# Shaping a nanobody against a C_GCAxxG_C_C family protein

The target is a C_GCAxxG_C_C family protein from Thermodesulfobacteriota, possibly a single domain of it. The binder is a nanobody of 123 residues. Every structure and binding outcome here is a computer prediction, with nothing measured.

Target: MVEATTSVDRFLNGYGCSQAILTHFCEQFDMDQLTALKISSAFPAGMQMAGICGAVTGAYMVLGLNFADQESCHSAGRTQVYEAVAEFTQRFRECHNTLDCKELLGCNIMTAEGKATADQENLFKTVCPTFVEDATRILQEMMASPGKPDKTLEVKS

Starting nanobody: QVQLVESGGGLVQAGGSLRLSCTASGRTSSIMLIAWFRQAPGKERDRVSAINWSFGGTWYHDSVKGRFTISRDNAKNTVYLQMNSLKPEDTAVYYCAALGRGRRPNNPSDFYWGQGTQVTVSS

In silico complex, binder last:
Amino acid sequence: MVEATTSVDRFLNGYGCSQAILTHFCEQFDMDQLTALKISSAFPAGMQMAGICGAVTGAYMVLGLNFADQESCHSAGRTQVYEAVAEFTQRFRECHNTLDCKELLGCNIMTAEGKATADQENLFKTVCPTFVEDATRILQEMMASPGKPDKTLEVKS
Amino acid sequence: QVQLVESGGGLVQAGGSLRLSCTASGRTSSIMLIAWFRQAPGKERDRVSAINWSFGGTWYHDSVKGRFTISRDNAKNTVYLQMNSLKPEDTAVYYCAALGRGRRPNNPSDFYWGQGTQVTVSS
Repeated sequence: MVEATTSVDRFLNGYGCSQAILTHFCEQFDMDQLTALKISSAFPAGMQMAGICGAVTGAYMVLGLNFADQESCHSAGRTQVYEAVAEFTQRFRECHNTLDCKELLGCNIMTAEGKATADQENLFKTVCPTFVEDATRILQEMMASPGKPDKTLEVKS
Repeated sequence: QVQLVESGGGLVQAGGSLRLSCTASGRTSSIMLIAWFRQAPGKERDRVSAINWSFGGTWYHDSVKGRFTISRDNAKNTVYLQMNSLKPEDTAVYYCAALGRGRRPNNPSDFYWGQGTQVTVSS
């Protein structure tokens, strides 16, 4: 399972949301830290557009690493990845109602006014760690019980 | 549903100290952050300080920075506001407020509110 250093610890030490999540999980998929850091670097701040939260896009990268294989080069082989994305998205929305960075923060951090608000209220330290934590927890639950979107243990029947 | 109970308010002379407590109960696992607000007579409610419930990231309004310290004890579901070097202009009703998951940090109506505790600083 995932090692002791948490995604939230990485985030609080300067990693972007997506970077914190991907670098936390990457080594169990034989991806080195630098590669994970580079790939995930474009996704913080809602993909630099105040769009989808970096905790969510980071999680999607992990879902690809966990659920994709060589058959995922074909659209039919991506079904299990798309199902995992749908499941993660549903669980994240149950926690937070939205994936959208500007709705999660209540301001658009790609505007001067929205960025000033986030800085003045320190939203990246007071609010965003929770998104990183929740995304990480959902990933851990999904990878511990593959094929069980209702959170029951491995299928027994 | 989160319930909040404040305590620790009172009368203190300028330069003195008080420690406010805010104890949460109910669905405390849903809490993202706890904030302290204050409302002086005839004024709007102002945000004073905030702390992330699980991870402890903090924020302070400039008017209290260096004098007030917010902290938490999650084993007791309690957040503290240590108020040092108090000034008469700190006189207000202090409210503890919780923001739950799925709620907006920029909207006061999205918070769960305590009933408030009076802090009076005499000169």

Residues are numbered sequentially along each chain, without an antibody numbering scheme.

The starting design sits on a mostly helical surface. From CDR1, M32 rests against target V127 and T130. In CDR2, N52 hydrogen-bonds to target T126 and T130, F55 lies against target V8, P129 and E133, and W59 covers target Q120 to N122. In CDR3, R101 forms salt bridges with target E133 and D134, P105 nestles among target L105, L123 and V127, and N106 meets target G106. Framework residue R47 pairs with target E121.

Each step mutates the template, meaning the best design so far.

## 1. What does N106L do in CDR3?

Predicted affinity is much higher, and this becomes the template. Asparagine reaches only target G106, hydrogen-bonding to its backbone. Leucine gives up that bond but touches target G106, C107, T117, E121 and L123. Covering this partly nonpolar patch probably outweighs the lost bond.

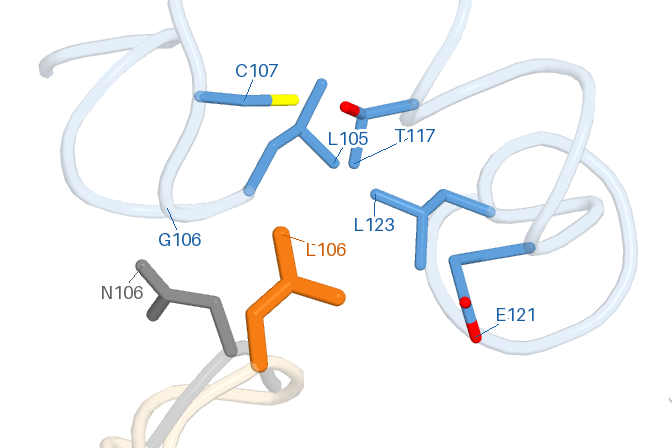
N106L, with the old side chain gray, the new one orange, and target residues including G106, C107 and L123 blue. Each close-up shows one of several predicted models, with close polar atoms joined by dashes; the description keeps to bonds found in a majority of the models.

## 2. How do N52K, F55Y and R101K fare together?

The variant is far less likely to bind, by the model, and is dropped. It cannot be placed reliably, so its contacts are unknown. Lysine may be too long to reproduce N52's bonds to target T126 and T130, but any of the mutations could be responsible.

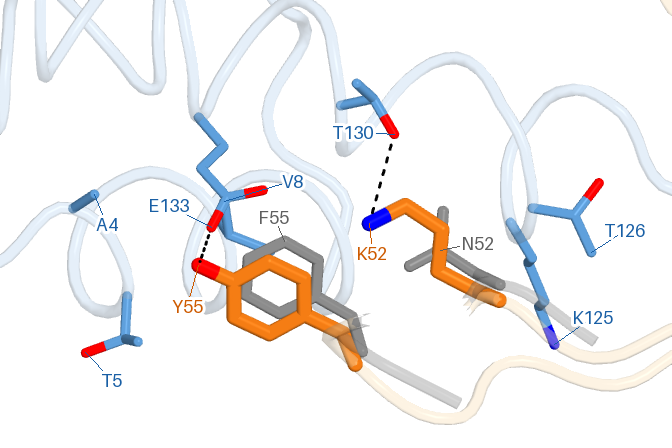
F55Y and N52K near target V8, T126, T130 and E133.

## 3. What comes of combining G57A, T58K and G102D?

Predicted affinity is lower, so the template stays. A57 gains contact with target K125, and K58 keeps the backbone bond to target N122. D102 still bonds to target N97 but loses glycine's backbone bond to target C95. Next door, binder R101 gains a backbone bond to target H96 and loses its salt bridge with target E133. Replacing the flexible glycine may disturb CDR3, though this step does not isolate it.

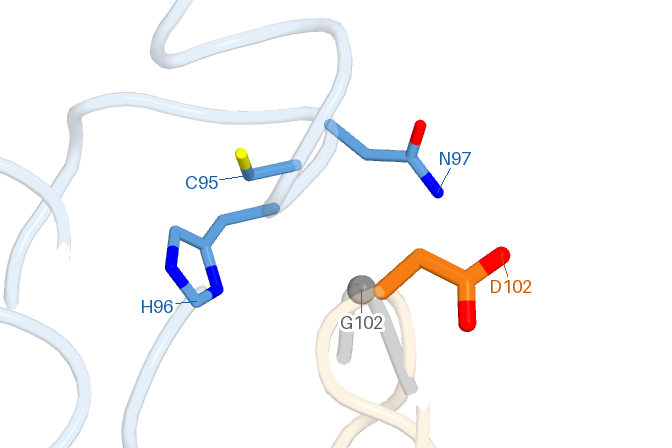
G102D beside target C95, H96 and N97.

## 4. Does S109E in CDR3 matter?

It is predicted to be harmless but no help, and is not kept. Neither serine nor glutamate holds a steady contact with the target, so the new charge seems to have no partner.

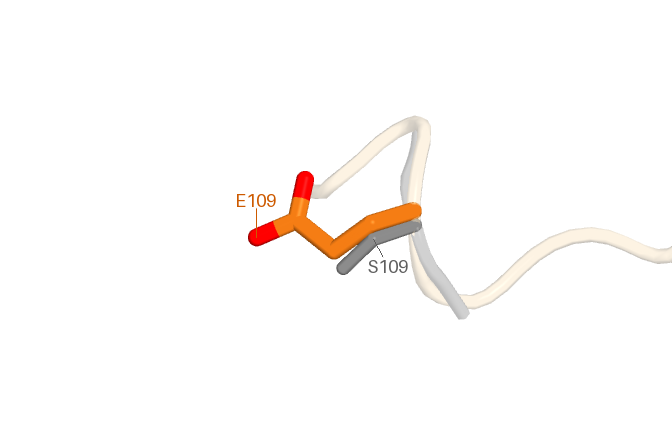
S109E, with no target residue close enough to draw.

## 5. What happens with G57D, R101L and L106M?

These are expected to reduce affinity sharply, and are discarded. No dependable binding arrangement emerges. Leucine cannot replace R101's salt bridges with target E133 and D134, a plausible cause, although the other mutations may contribute.

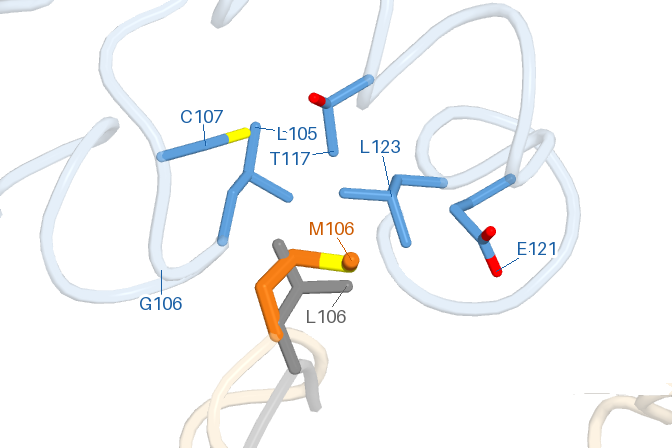
L106M near target G106, C107, T117 and L123.

## 6. What about N52W, F55R and W59H in CDR2?

The set is predicted to be very harmful, and the template stands. The model cannot settle on a placement. Bulk replaces a small hydrogen-bonding residue at target T126, charge replaces the ring against target V8 and P129, and a smaller ring replaces the one over target Q120 to N122. Their effects cannot be separated.

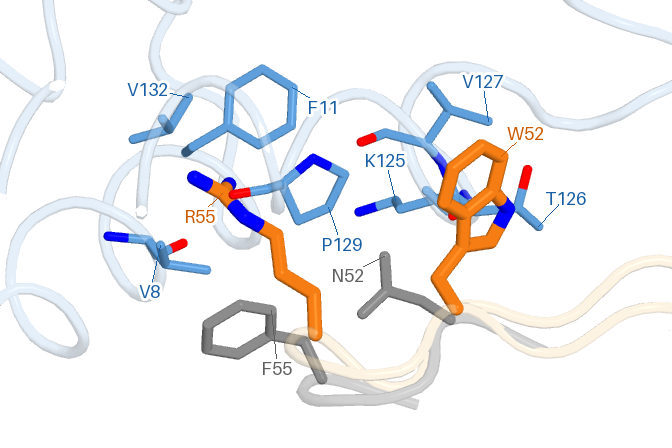
N52W and F55R laid onto the earlier design's pose, near target V8, T126 and P129.

## 7. How does the design respond to N52D, F55L and T58L?

Predicted affinity is much lower, with no trustworthy pose, and none is kept. Aspartate matches asparagine in size but lacks its hydrogen-bond donor, which could cost the bond to the backbone of target T126. The leucines remain suspects too.

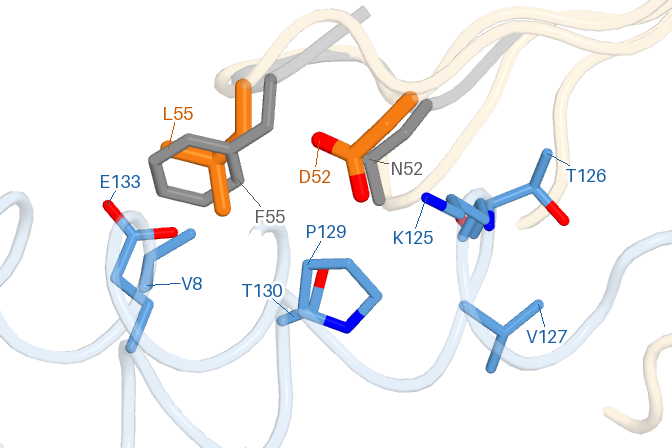
N52D and F55L near target V8, T126, P129 and T130.

## 8. What does T58Y do in CDR2?

It is expected to enhance affinity, and joins the template. Both threonine and tyrosine bond to target N122 through their own backbone. With no new contact listed for the ring, the interface does not explain the gain.

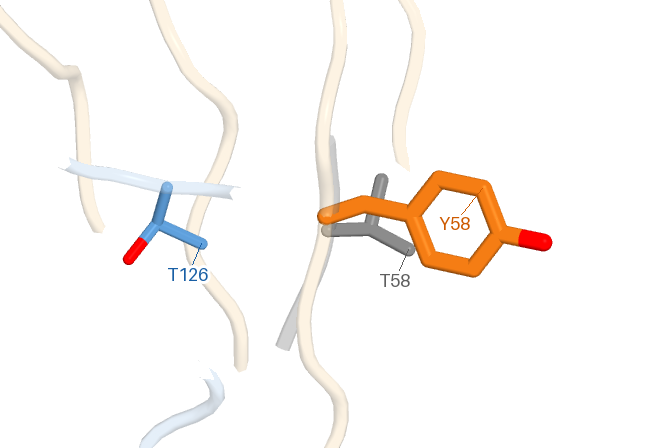
T58Y with target T126.

## 9. What follows from M32I, G57T and L106T?

This design is more likely to bind, by the model, and all three are carried forward. I32 keeps methionine's contacts with target V127 and T130. Where glycine only grazes the surface, T57 rests against target L12 and K125 and bonds to the K125 backbone.

T106 gives up leucine's reach to target T117, E121 and L123, but stays against target G106 and C107 and bonds to the backbone of target L105 and G106. Binder R104 also settles against target G106, while binder R101 leaves target T130. Threonine's short, hydroxyl-bearing side chain plausibly suits exposed backbone, but the credit belongs to the set.

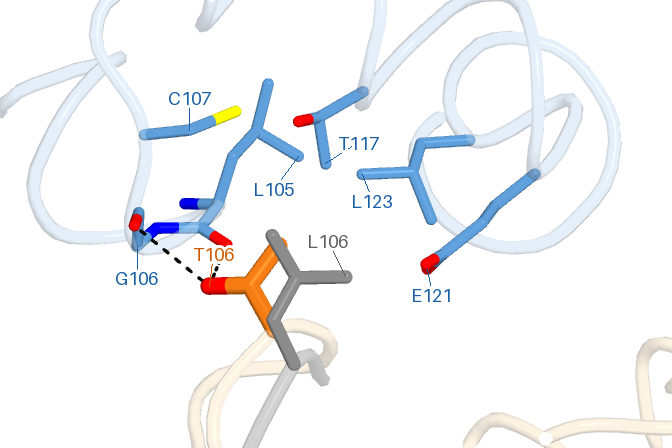
L106T among target L105, G106, C107 and L123.

## 10. Does R104Q change anything?

Predicted affinity is about the same, so arginine stays. Glutamine keeps the contact with target G106 and adds a bond to the backbone of target E103, while binder F55 picks up target A4. The extra contacts bring no clear benefit, and the positive charge appears dispensable here.

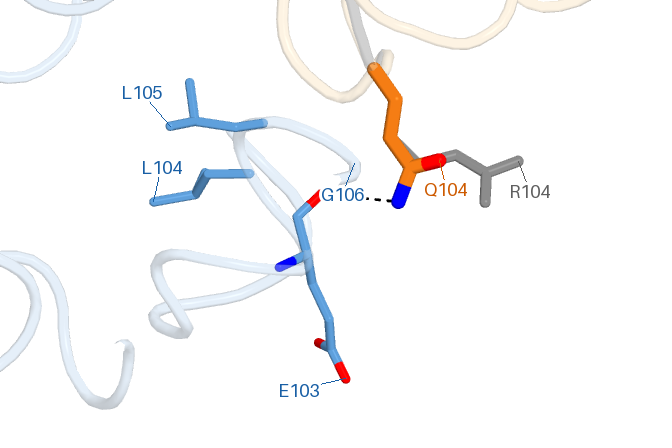
R104Q beside target E103, L104, L105 and G106.

## 11. Where do L33N, T57I and R101H lead?

They are expected to reduce affinity greatly, and are dropped. The binder's position becomes uncertain. L33 only brushes target T126 and V127 in the template. Isoleucine lacks T57's hydroxyl, and histidine, short and mostly neutral, is an unlikely substitute for R101 at target E133 and D134. The blame may be shared.

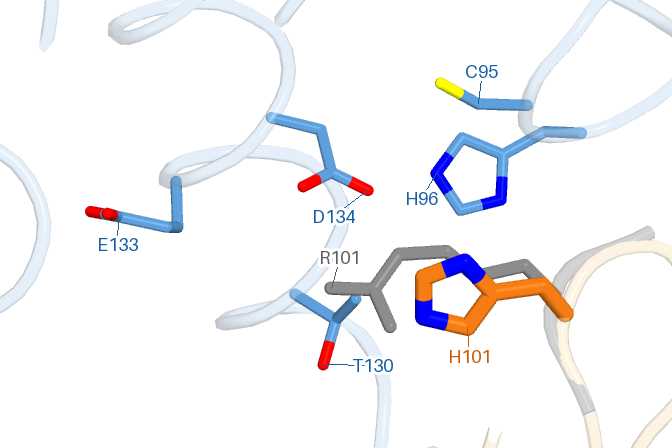
R101H near target H96, E133 and D134.

## 12. What is the effect of I32N, N52L and T106Y?

Binding is far less likely, by the model, and the template is unchanged. No reliable complex is predicted. Asparagine puts a polar group by target V127, leucine removes N52's hydrogen-bonding amide, and tyrosine may crowd the target loop at G106. Each is only a possible cause.

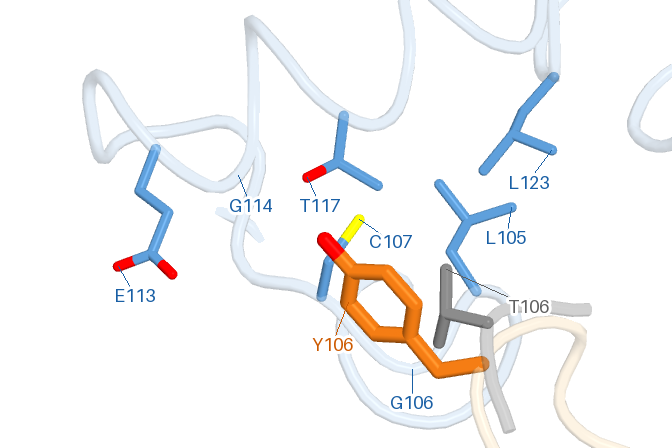
T106Y laid onto the earlier design's pose, near target L105, G106 and C107.

## 13. What does T106H do alone?

Predicted affinity is lower, and threonine stays. Histidine touches target T117 and bonds to target E121, but loses the backbone bonds to target L105 and G106 and the contact with target G106 and C107. Both leucine and threonine touch that last pair, so staying close to this loop seems to matter.

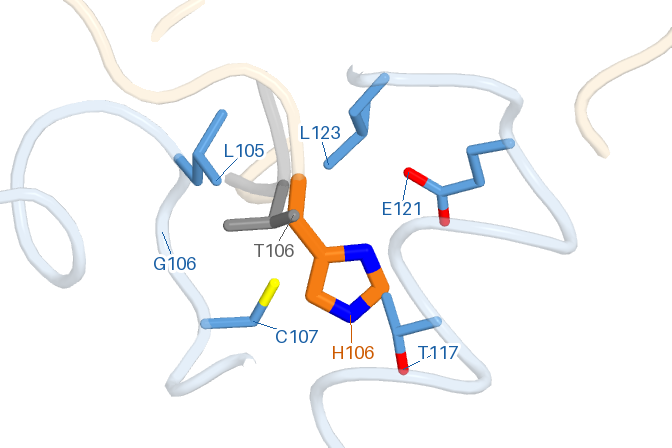
T106H among target G106, C107, T117 and E121.

## 14. How does F55N fare?

The mutation is predicted to be harmful and is not kept. Phenylalanine lies against target V8, P129 and E133, whereas asparagine only skims target V8, L12 and P129. Binder S54 gains a bond to target E133, but binder R101 loses its salt bridge there. A small polar side chain probably leaves this largely nonpolar patch poorly covered.

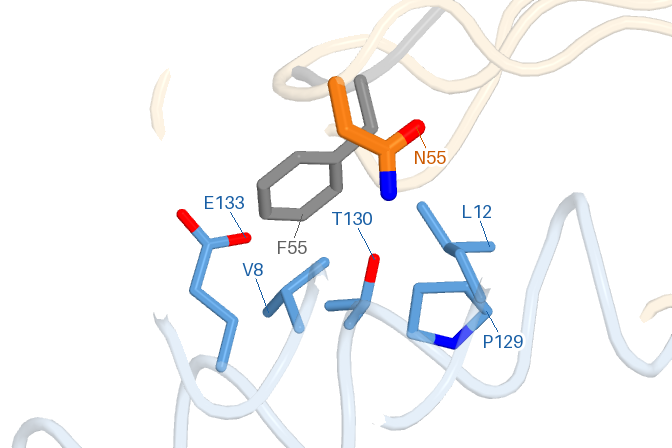
F55N near target V8, L12, P129 and E133.

## 15. Does S29F in CDR1 make a difference?

Predicted affinity hardly moves, and serine stays. Neither residue keeps a lasting contact with the target, so the added ring apparently has nothing to lean on.

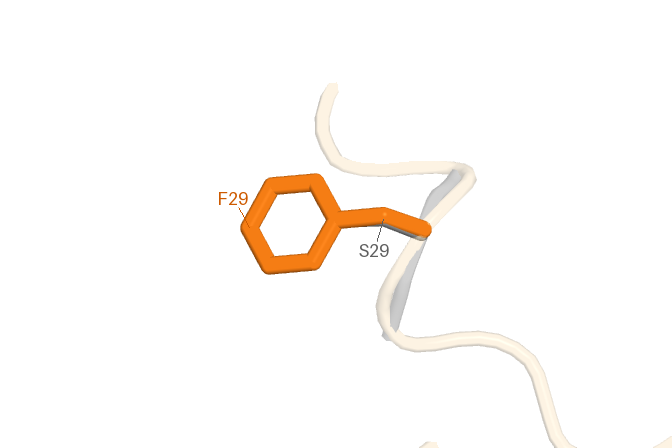
S29F, with no target residue near enough to show.

## 16. What does S109E do on the current template?

It is again predicted to be neutral and is left out. As in step 4, neither side chain engages the target steadily.

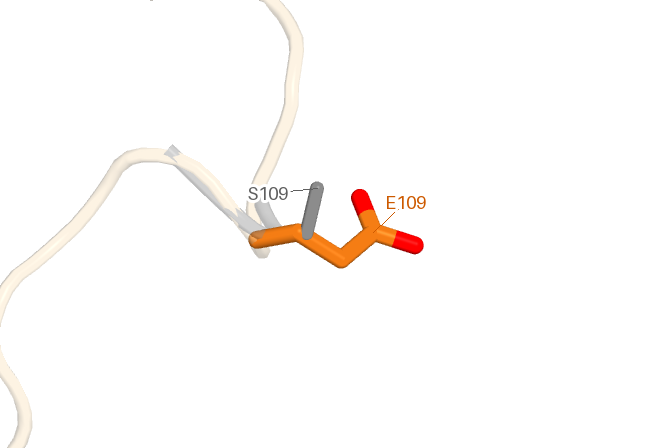
S109E, with no target residue within drawing range.

## 17. What happens with L99K in CDR3?

It is expected to reduce affinity sharply, so leucine stays. L99 only brushes target V127, lysine makes no steady contact, and binder T106 loses target C107. These small changes hardly explain so large an effect. Leucine may support the shape of CDR3, or a charge may be poorly tolerated there.

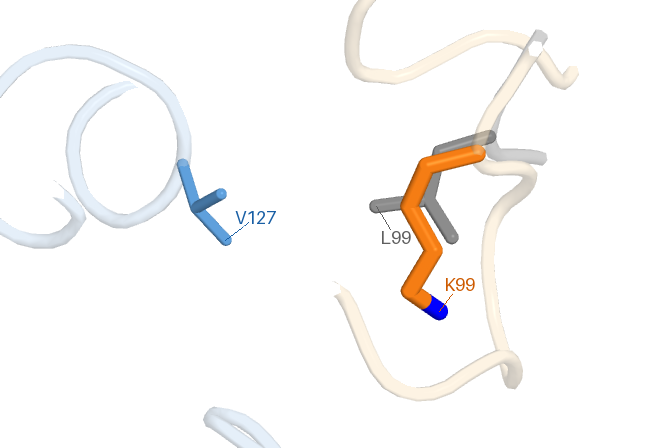
L99K near target V127.

## 18. What do F55Y, T57P and R104S do together?

The variant is less likely to bind, by the model, and is dropped. Y55 keeps target V8 and adds a bond to target E133, but loses target P129. P57 still touches target L12 and K125, yet cannot donate a hydrogen bond to the K125 backbone. S104 keeps only slight contact with target G106, and binder T106 loses target C107 and its bond to target L105. Binder R101 regains target T130. The losses probably outweigh the gains, though no single mutation can be blamed.

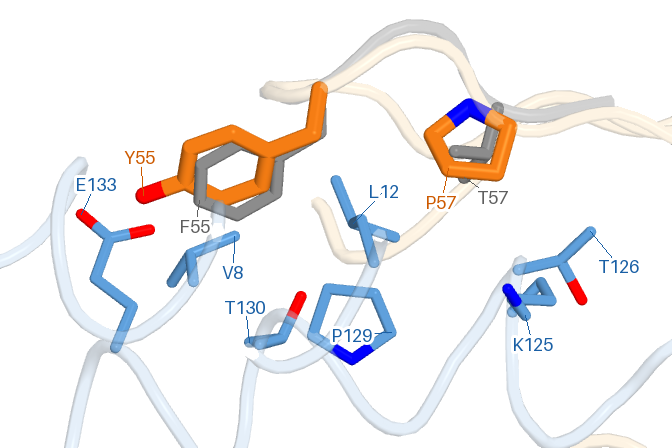
F55Y and T57P near target V8, L12, K125, P129 and E133.

## Which design comes out best?

The template from step 9 does, carrying M32I, G57T, T58Y and N106T relative to the start. Its predicted affinity is far higher than the starting design's, and its interface is modelled with confidence.

Final nanobody: QVQLVESGGGLVQAGGSLRLSCTASGRTSSIILIAWFRQAPGKERDRVSAINWSFGTYWYHDSVKGRFTISRDNAKNTVYLQMNSLKPEDTAVYYCAALGRGRRPTNPSDFYWGQGTQVTVSS

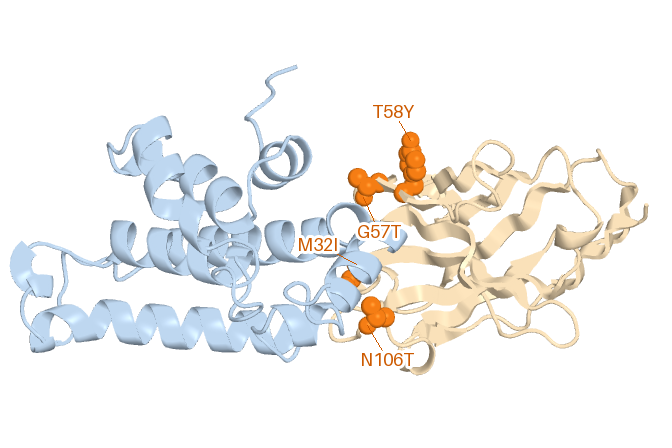
The final complex, with the target pale blue, the binder pale orange and the side chains that differ from the start as orange spheres.

## What does this target want from a binder?

The predictions favor a side chain at binder position 106 that stays against target G106 and C107, either leucine through nonpolar contact or threonine with backbone bonds. They favor phenylalanine at 55 over target V8 and P129, tyrosine over threonine at 58, and leucine over lysine at 99. Threonine at 57, bonding to the backbone of target K125, and a nonpolar residue at 32, against target V127, are supported only as part of a set.

The modelled interface also rests on N52's amide at target T126 and T130, R101's positive charge at target E133 and D134, W59's ring over target Q120 to N122, and G102's backbone at target C95 and N97. Every variant replacing one of these has lower predicted affinity, though always with other mutations present. Binder R47 and P105 hold their contacts in the final design but are untested.

The predictions argue against histidine at binder position 106, asparagine at 55, lysine at 99, and changing several established contacts at once. The mutations tried alone at 29, 104 and 109 make little predicted difference.